# Reshaping a minibinder for Rubrerythrin-1

The starting design is a 63-residue helical minibinder that lays its second and third helices across a mostly helical surface of Rubrerythrin-1 from Clostridiaceae.

Starting binder: SQEATRLADAKLEELRSLFNAGEADLEQVFHRFRDFVMDNDFTEVEQFRFRKALSSLMYELAN

Target: MDLNLKGTKTEQNLYKTFAGESRARNKYTLYSEKARQQGYQYIASVFIETAMNELAHARRTFNDFLKLNKSTEENLMDAAMGEAFETEKLYKEFEETARKEGFIEVADFYKELREVEEEHKERFLSVLKNLKAGKMFRRDIPVKWHCMNCGYIHEGKEAPSPCPLCKFPQGYFEILCENYK

In silico complex, binder last:
Amino acid sequence: MDLNLKGTKTEQNLYKTFAGESRARNKYTLYSEKARQQGYQYIASVFIETAMNELAHARRTFNDFLKLNKSTEENLMDAAMGEAFETEKLYKEFEETARKEGFIEVADFYKELREVEEEHKERFLSVLKNLKAGKMFRRDIPVKWHCMNCGYIHEGKEAPSPCPLCKFPQGYFEILCENYK
Amino acid sequence: SQEATRLADAKLEELRSLFNAGEADLEQVFHRFRDFVMDNDFTEVEQFRFRKALSSLMYELAN
Repeated sequence: MDLNLKGTKTEQNLYKTFAGESRARNKYTLYSEKARQQGYQYIASVFIETAMNELAHARRTFNDFLKLNKSTEENLMDAAMGEAFETEKLYKEFEETARKEGFIEVADFYKELREVEEEHKERFLSVLKNLKAGKMFRRDIPVKWHCMNCGYIHEGKEAPSPCPLCKFPQGYFEILCENYK
Repeated sequence: SQEATRLADAKLEELRSLFNAGEADLEQVFHRFRDFVMDNDFTEVEQFRFRKALSSLMYELAN
């Protein structure tokens, strides 16, 4: 069913619903953390379960009605642009305002937040560039490919298809990060 | 609001036309729309919605 929502009040309300459900999910996750710290593990589980329900409501809104979840390429571009929007003007202005109003710790938070979001933008753009260049599973020089399902390591220009050990698809390979050394 | 939606749609169509005429590239489309959003008193929800609309336009223009 192709709903013609563009320009309607219902479309505006669906965006409000997504915002509210998304806010509630994060809020209940944080409430769960407090409840766990206070020794109320059952209550914490109630908050986590409810947060998962809120995600289901947001998913229905975002995917099925608003149809905002697109191809991975489009979503990567959207994510990078969203990070750029926040870093290039929005959070810079928030930092400046907080500093002028004397909330130095909050201003410093926005400065650091902006730097993190810039790294997120660059990460999304780098992944998008590699995806468009056919480099997600192939590189110009041999590299170590690590299977995220079973841990198999293959050295070569291209990730196995399928994994020789667990038979999972090529999509489960990543370039090995040896951050444990 | 409906007025905010009309303003955003008009801006997006303006930027599409400039791109198609070779008078703006993708980076200029992004920056001009960002400035448009920041220069108007849109709600948080409206800003999110209009940013999603920009993303769709830019993806279309890039492909």

The binder's second helix covers a hydrophobic patch around target Met81, Ala84 and Phe85, bordered by the charged Glu88 and Lys89. Its third helix runs from target Tyr15 past Asp78 to Glu73 and Met77. Every structure and binding verdict here comes from computation, not experiment. Each step is compared with the parent sequence, the best design up to that point.

## Step 1

Would swapping arginine 49 to methionine and lysine 52 to glutamine give a better binder?

Prediction: No, a roughly equivalent one, so the parent sequence stays. Binder Met49 rests against target Tyr15 as the arginine did. Binder Gln52 still touches target Leu68 but gives up the salt bridge to Asp78. A new hydrogen bond from binder Ser56 to target Lys70 may offset that loss.

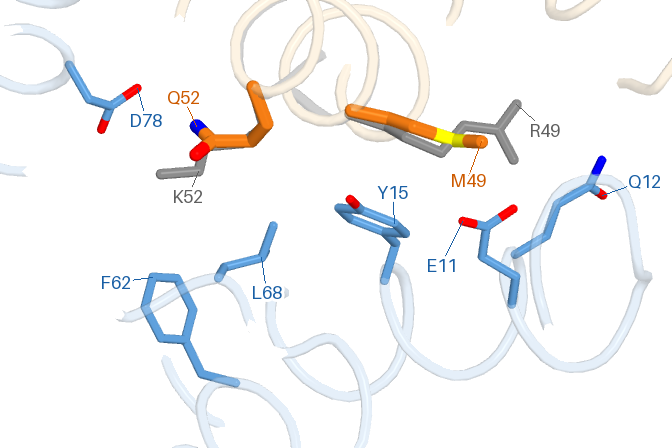
Lysine 52 to glutamine and arginine 49 to methionine, with old side chains gray, new ones orange and target residues, including Tyr15, Leu68 and Asp78, blue. Only one of the repeated predictions is pictured each time, with dashes for its possible hydrogen bonds; only those that persist from model to model count as bonds in the text.

## Step 2

Does changing phenylalanine 30 to tyrosine, histidine 31 to lysine and arginine 49 to leucine enhance binding?

Prediction: No, it reduces binding, and the swaps are dropped. In the parent sequence, binder Phe30 covers target Met81, Ala84 and Phe85, binder His31 grazes target Glu88, and binder Arg49 meets target Tyr15. The variant cannot be placed reliably, so its contacts offer no explanation.

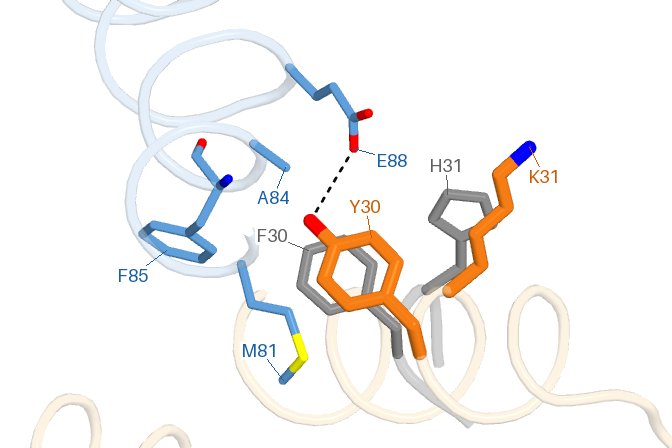
Phenylalanine 30 to tyrosine and histidine 31 to lysine, with target Met81, Ala84, Phe85 and Glu88.

## Step 3

Does binding rise after swapping arginine 34 to methionine and arginine 49 to methionine?

Prediction: Yes, it rises, and this becomes the parent sequence. Binder Met34 stays on target Phe85 and trades a salt bridge with Glu88 for contact with Lys89, while binder Met49 keeps target Tyr15. Binder Met38 gains target Phe85 and Glu93, and the backbone of binder Ser1 hydrogen-bonds to target Gln12, though binder Arg51 loses its bridge to target Glu86. Nonpolar cover probably suits this patch, but neither swap is tested alone.

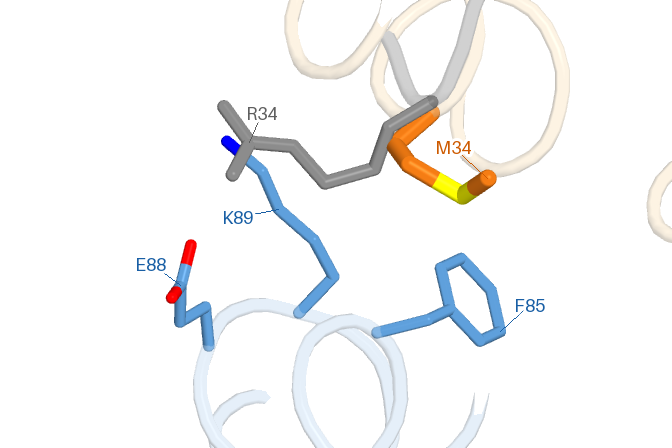
Arginine 34 to methionine, with target Phe85, Glu88 and Lys89.

## Step 4

Should aspartate 35 to tyrosine, glutamate 44 to aspartate and serine 55 to histidine count as a gain in binding?

Prediction: No, the variant loses binding and is set aside. Binder Tyr35 touches target Lys89 without the former salt bridge, and the shorter binder Asp44 no longer reaches target Arg23. Binder His55 preserves the hydrogen bond to target Asp78, so the lost charge pairs seem the likelier cause.

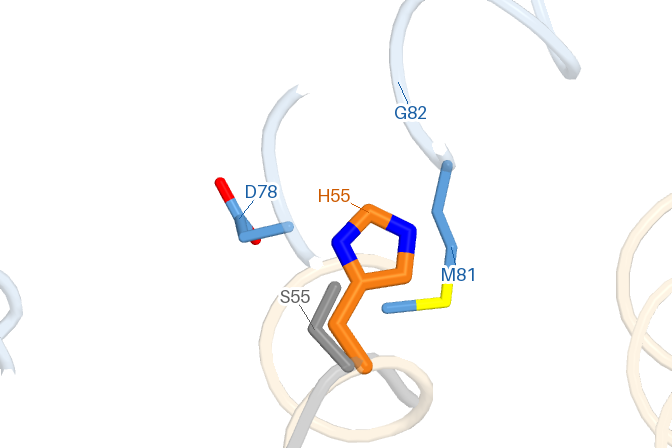
Serine 55 to histidine, with target Asp78, Met81 and Gly82.

## Step 5

Does swapping serine 1 to asparagine, arginine 51 to proline and leucine 54 to arginine strengthen binding?

Prediction: No, binding gets much weaker, and the parent sequence stands. The old residues meet target Gln12, Phe85 and Met81, respectively, but the variant has no dependable docking position. Proline may disrupt the third helix, and arginine may bring an unwelcome charge to the hydrophobic patch.

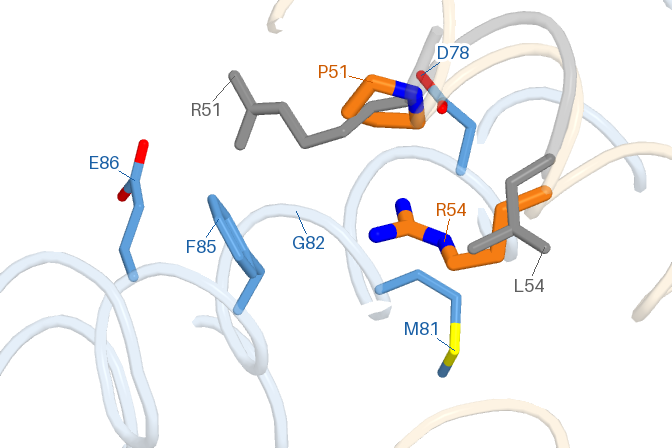
Leucine 54 to arginine and arginine 51 to proline, with target Met81, Phe85 and Glu86.

## Step 6

Would phenylalanine 30 to arginine, methionine 34 to phenylalanine and asparagine 63 to glutamine make a better binder?

Prediction: Yes, a better binder, and all three swaps carry forward. Binder Arg30 keeps target Met81 and forms a salt bridge with Glu88, despite the like charge of target Lys121 nearby. Binder Phe34 lies over target Ala84, Phe85 and Lys89, apparently taking over much of the old ring's role. At the binder's tail, Gln63 turns a glancing contact with target Lys132 into a hydrogen bond. The credit belongs to the combination.

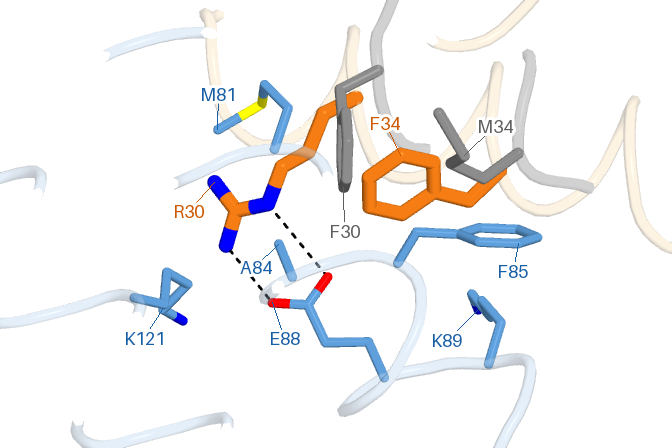
Phenylalanine 30 to arginine and methionine 34 to phenylalanine, with target Met81, Phe85, Glu88 and Lys121.

## Step 7

Does changing phenylalanine 48 to arginine and methionine 58 to alanine enhance binding?

Prediction: No, it reduces binding, so neither swap is kept. Binder Arg48 lets go of target Tyr15 and finds no lasting partner. The small binder Ala58 still meets target Met77 but misses Met81. Both swaps strip hydrophobic contact from the third helix, which plausibly explains the decline.

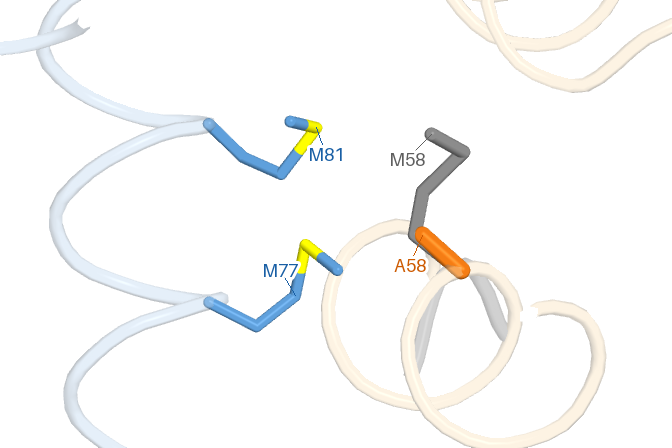
Methionine 58 to alanine, with target Met77 and Met81.

## Step 8

Does binding rise after swapping phenylalanine 34 to methionine and tyrosine 59 to arginine?

Prediction: No, it falls, and the parent sequence is retained. Binder Met34 holds target Phe85 and Lys89 but loses Ala84. Binder Arg59 replaces a hydrogen bond to target Glu73 with a salt bridge while leaving target Met77. The new charge pair apparently cannot make up for the missing aromatic rings.

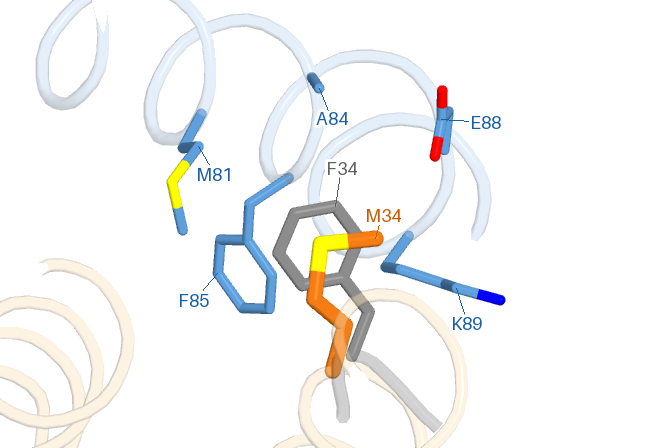
Phenylalanine 34 to methionine, with target Ala84, Phe85 and Lys89.

## Step 9

Should arginine 30 to glutamate, phenylalanine 34 to tyrosine and serine 55 to glycine count as a gain in binding?

Prediction: No, the variant loses a great deal of binding and is discarded. Binder Glu30 only brushes target Met81 and may be repelled by Glu88, the arginine's partner. Binder Gly55 forfeits the hydrogen bond to target Asp78 and could loosen its own helix. Binder Tyr34 gains a hydrogen bond to the backbone of target Met81 but loses Ala84.

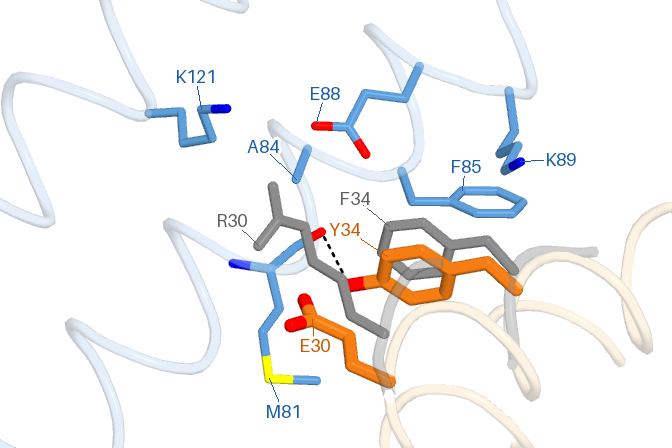
Phenylalanine 34 to tyrosine and arginine 30 to glutamate, with target Met81, Phe85 and Glu88.

## Step 10

Does swapping methionine 49 to valine and tyrosine 59 to isoleucine strengthen binding?

Prediction: No, binding gets much weaker, and both swaps are dropped. Binder Val49 still touches target Tyr15, and binder Ile59 keeps target Glu73, Glu74 and Met77, though without the hydrogen bond to Glu73. Binder Val45 and Ser56 lose target Lys16 and Lys70, respectively. These changes hardly explain so large a fall; the modest helix preference of beta-branched side chains may contribute.

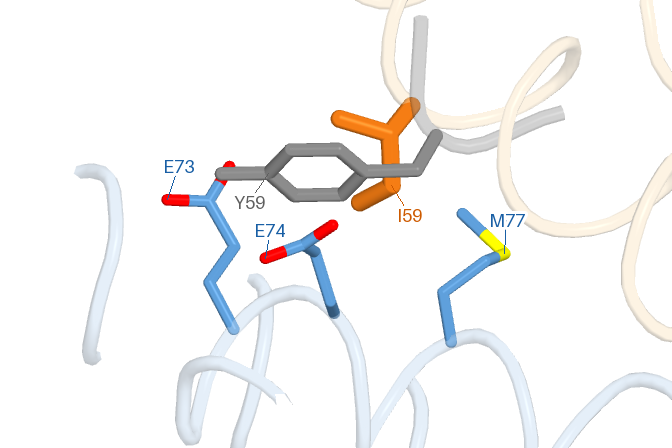
Tyrosine 59 to isoleucine, with target Glu73, Glu74 and Met77.

## Step 11

Would arginine 30 to aspartate, aspartate 35 to histidine and serine 56 to histidine give a better binder?

Prediction: No, a far worse one, which is not carried forward. The parent sequence uses these positions for salt bridges to target Glu88 and Lys89 and a hydrogen bond to Lys70. No trustworthy arrangement emerges for the variant, so poorer charge matching is only a plausible reason.

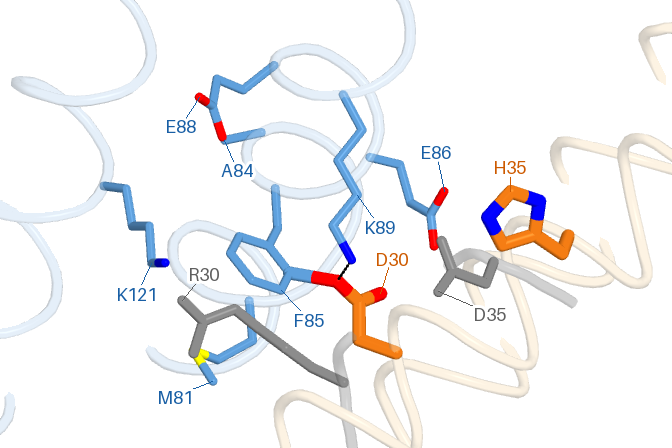
Arginine 30 to aspartate and aspartate 35 to histidine, with target Phe85, Glu88 and Lys89.

## Step 12

Does changing valine 37 to leucine, arginine 51 to methionine and leucine 54 to phenylalanine enhance binding?

Prediction: Yes, it enhances binding, and this becomes the parent sequence. Binder Leu37 stays against target Phe85, while binder Met51 touches both that ring and target Met81. Binder Phe54 also reaches target Met81, where the parent's leucine makes no lasting contact. Together the swaps appear to enclose the hydrophobic patch more fully.

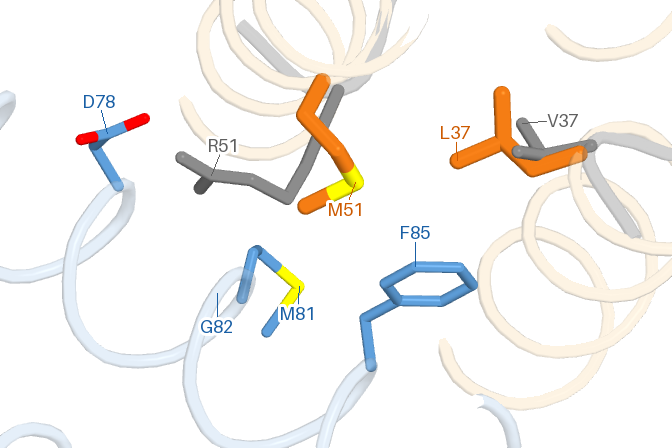
Arginine 51 to methionine and valine 37 to leucine, with target Met81, Gly82 and Phe85.

## Step 13

Does binding rise after swapping glutamine 47 to tyrosine, methionine 58 to leucine and tyrosine 59 to asparagine?

Prediction: No, it falls sharply, and the parent sequence stays. Binder Tyr47 loses the glutamine's contact with target Phe85. Binder Asn59 leaves target Glu73 and hydrogen-bonds to the backbone of Glu74 instead. Binder Leu58 keeps target Met77 and Met81, but binder Phe54 slips off the latter. The damage may be spread across several sites.

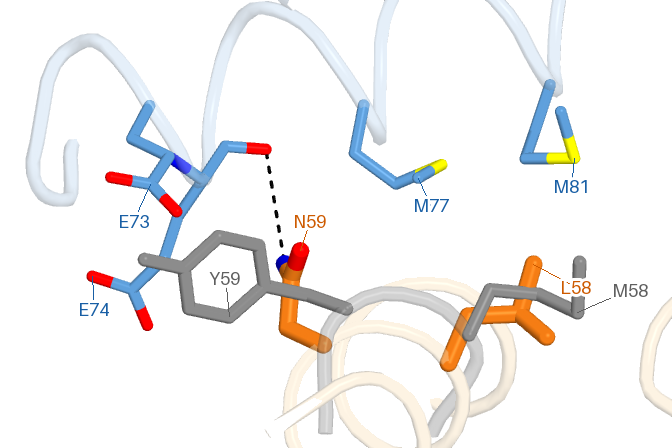
Tyrosine 59 to asparagine and methionine 58 to leucine, with target Glu73, Glu74, Met77 and Met81.

## Step 14

Should arginine 30 to alanine with phenylalanine 54 to tryptophan count as a gain in binding?

Prediction: No, the pair loses binding heavily and is rejected. Binder Ala30 gives up both the contact with target Met81 and the salt bridge to Glu88. Binder Trp54 still rests on target Met81, which points toward the missing arginine, although a cost from tryptophan's bulk cannot be excluded.

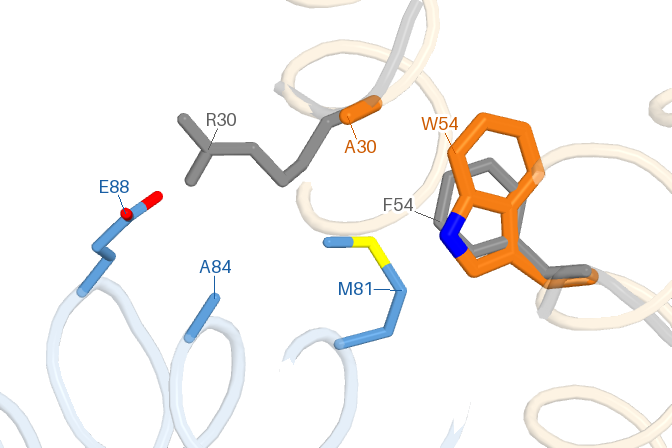
Arginine 30 to alanine and phenylalanine 54 to tryptophan, with target Met81, Ala84 and Glu88.

## Step 15

Does swapping aspartate 9 to glutamate, asparagine 20 to aspartate and glutamine 28 to glutamate strengthen binding?

Prediction: No, binding stays about the same, and the parent sequence is kept. On the binder's first helix, Glu9 preserves the salt bridge to target Lys6. Binder positions 20 and 28 have no persistent target contact before or after, which fits the neutral result.

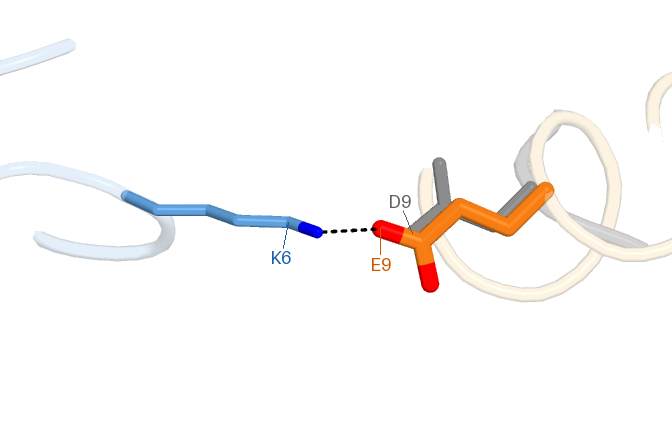
Aspartate 9 to glutamate, with target Lys6.

## Which design comes out best?

The design from step 12 is the overall best, with a confidently modelled interface and far better predicted binding than the start. It combines the swaps of steps 3, 6 and 12, leaving Arg30, Phe34, Leu37, Met49, Met51, Phe54 and Gln63 as its new residues.

Final binder: SQEATRLADAKLEELRSLFNAGEADLEQVRHRFFDFLMDNDFTEVEQFMFMKAFSSLMYELAQ

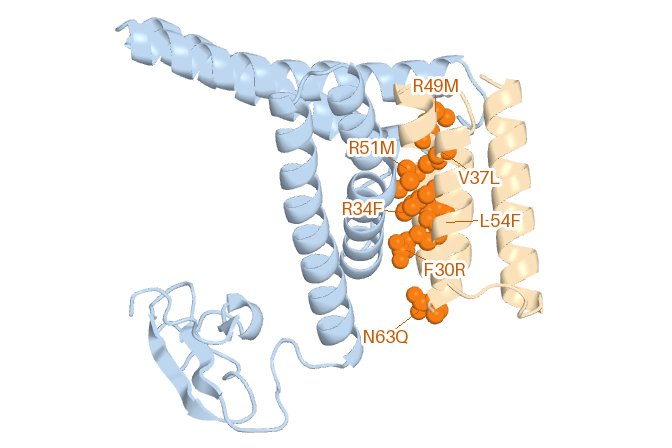
The whole final complex, with the target pale blue, the binder pale orange and side chains that differ from the start as orange spheres.

## What does this target want from a binder?

The predictions favor hydrophobic cover over target Met81, Ala84 and Phe85, supplied by aromatic rings at binder positions 34 and 54 and by leucine or methionine at 37, 38, 51 and 58. Binder Phe48 and Met49 cover a second patch at target Tyr15. Binder Tyr59 combines a ring against target Met77 with a hydrogen bond to Glu73, and every variant replacing it fares worse.

Around that core, they favor matched polar partners: binder Arg30 with target Glu88, binder Asp35 with target Lys89, binder Glu44 with target Arg23, and a hydrogen-bonding side chain at binder position 55 for target Asp78.

They argue against acidic or tiny residues at binder position 30, proline or glycine within the third helix, and arginine in place of that helix's hydrophobic contacts. Because the swaps always come in groups, each single-position preference remains an inference.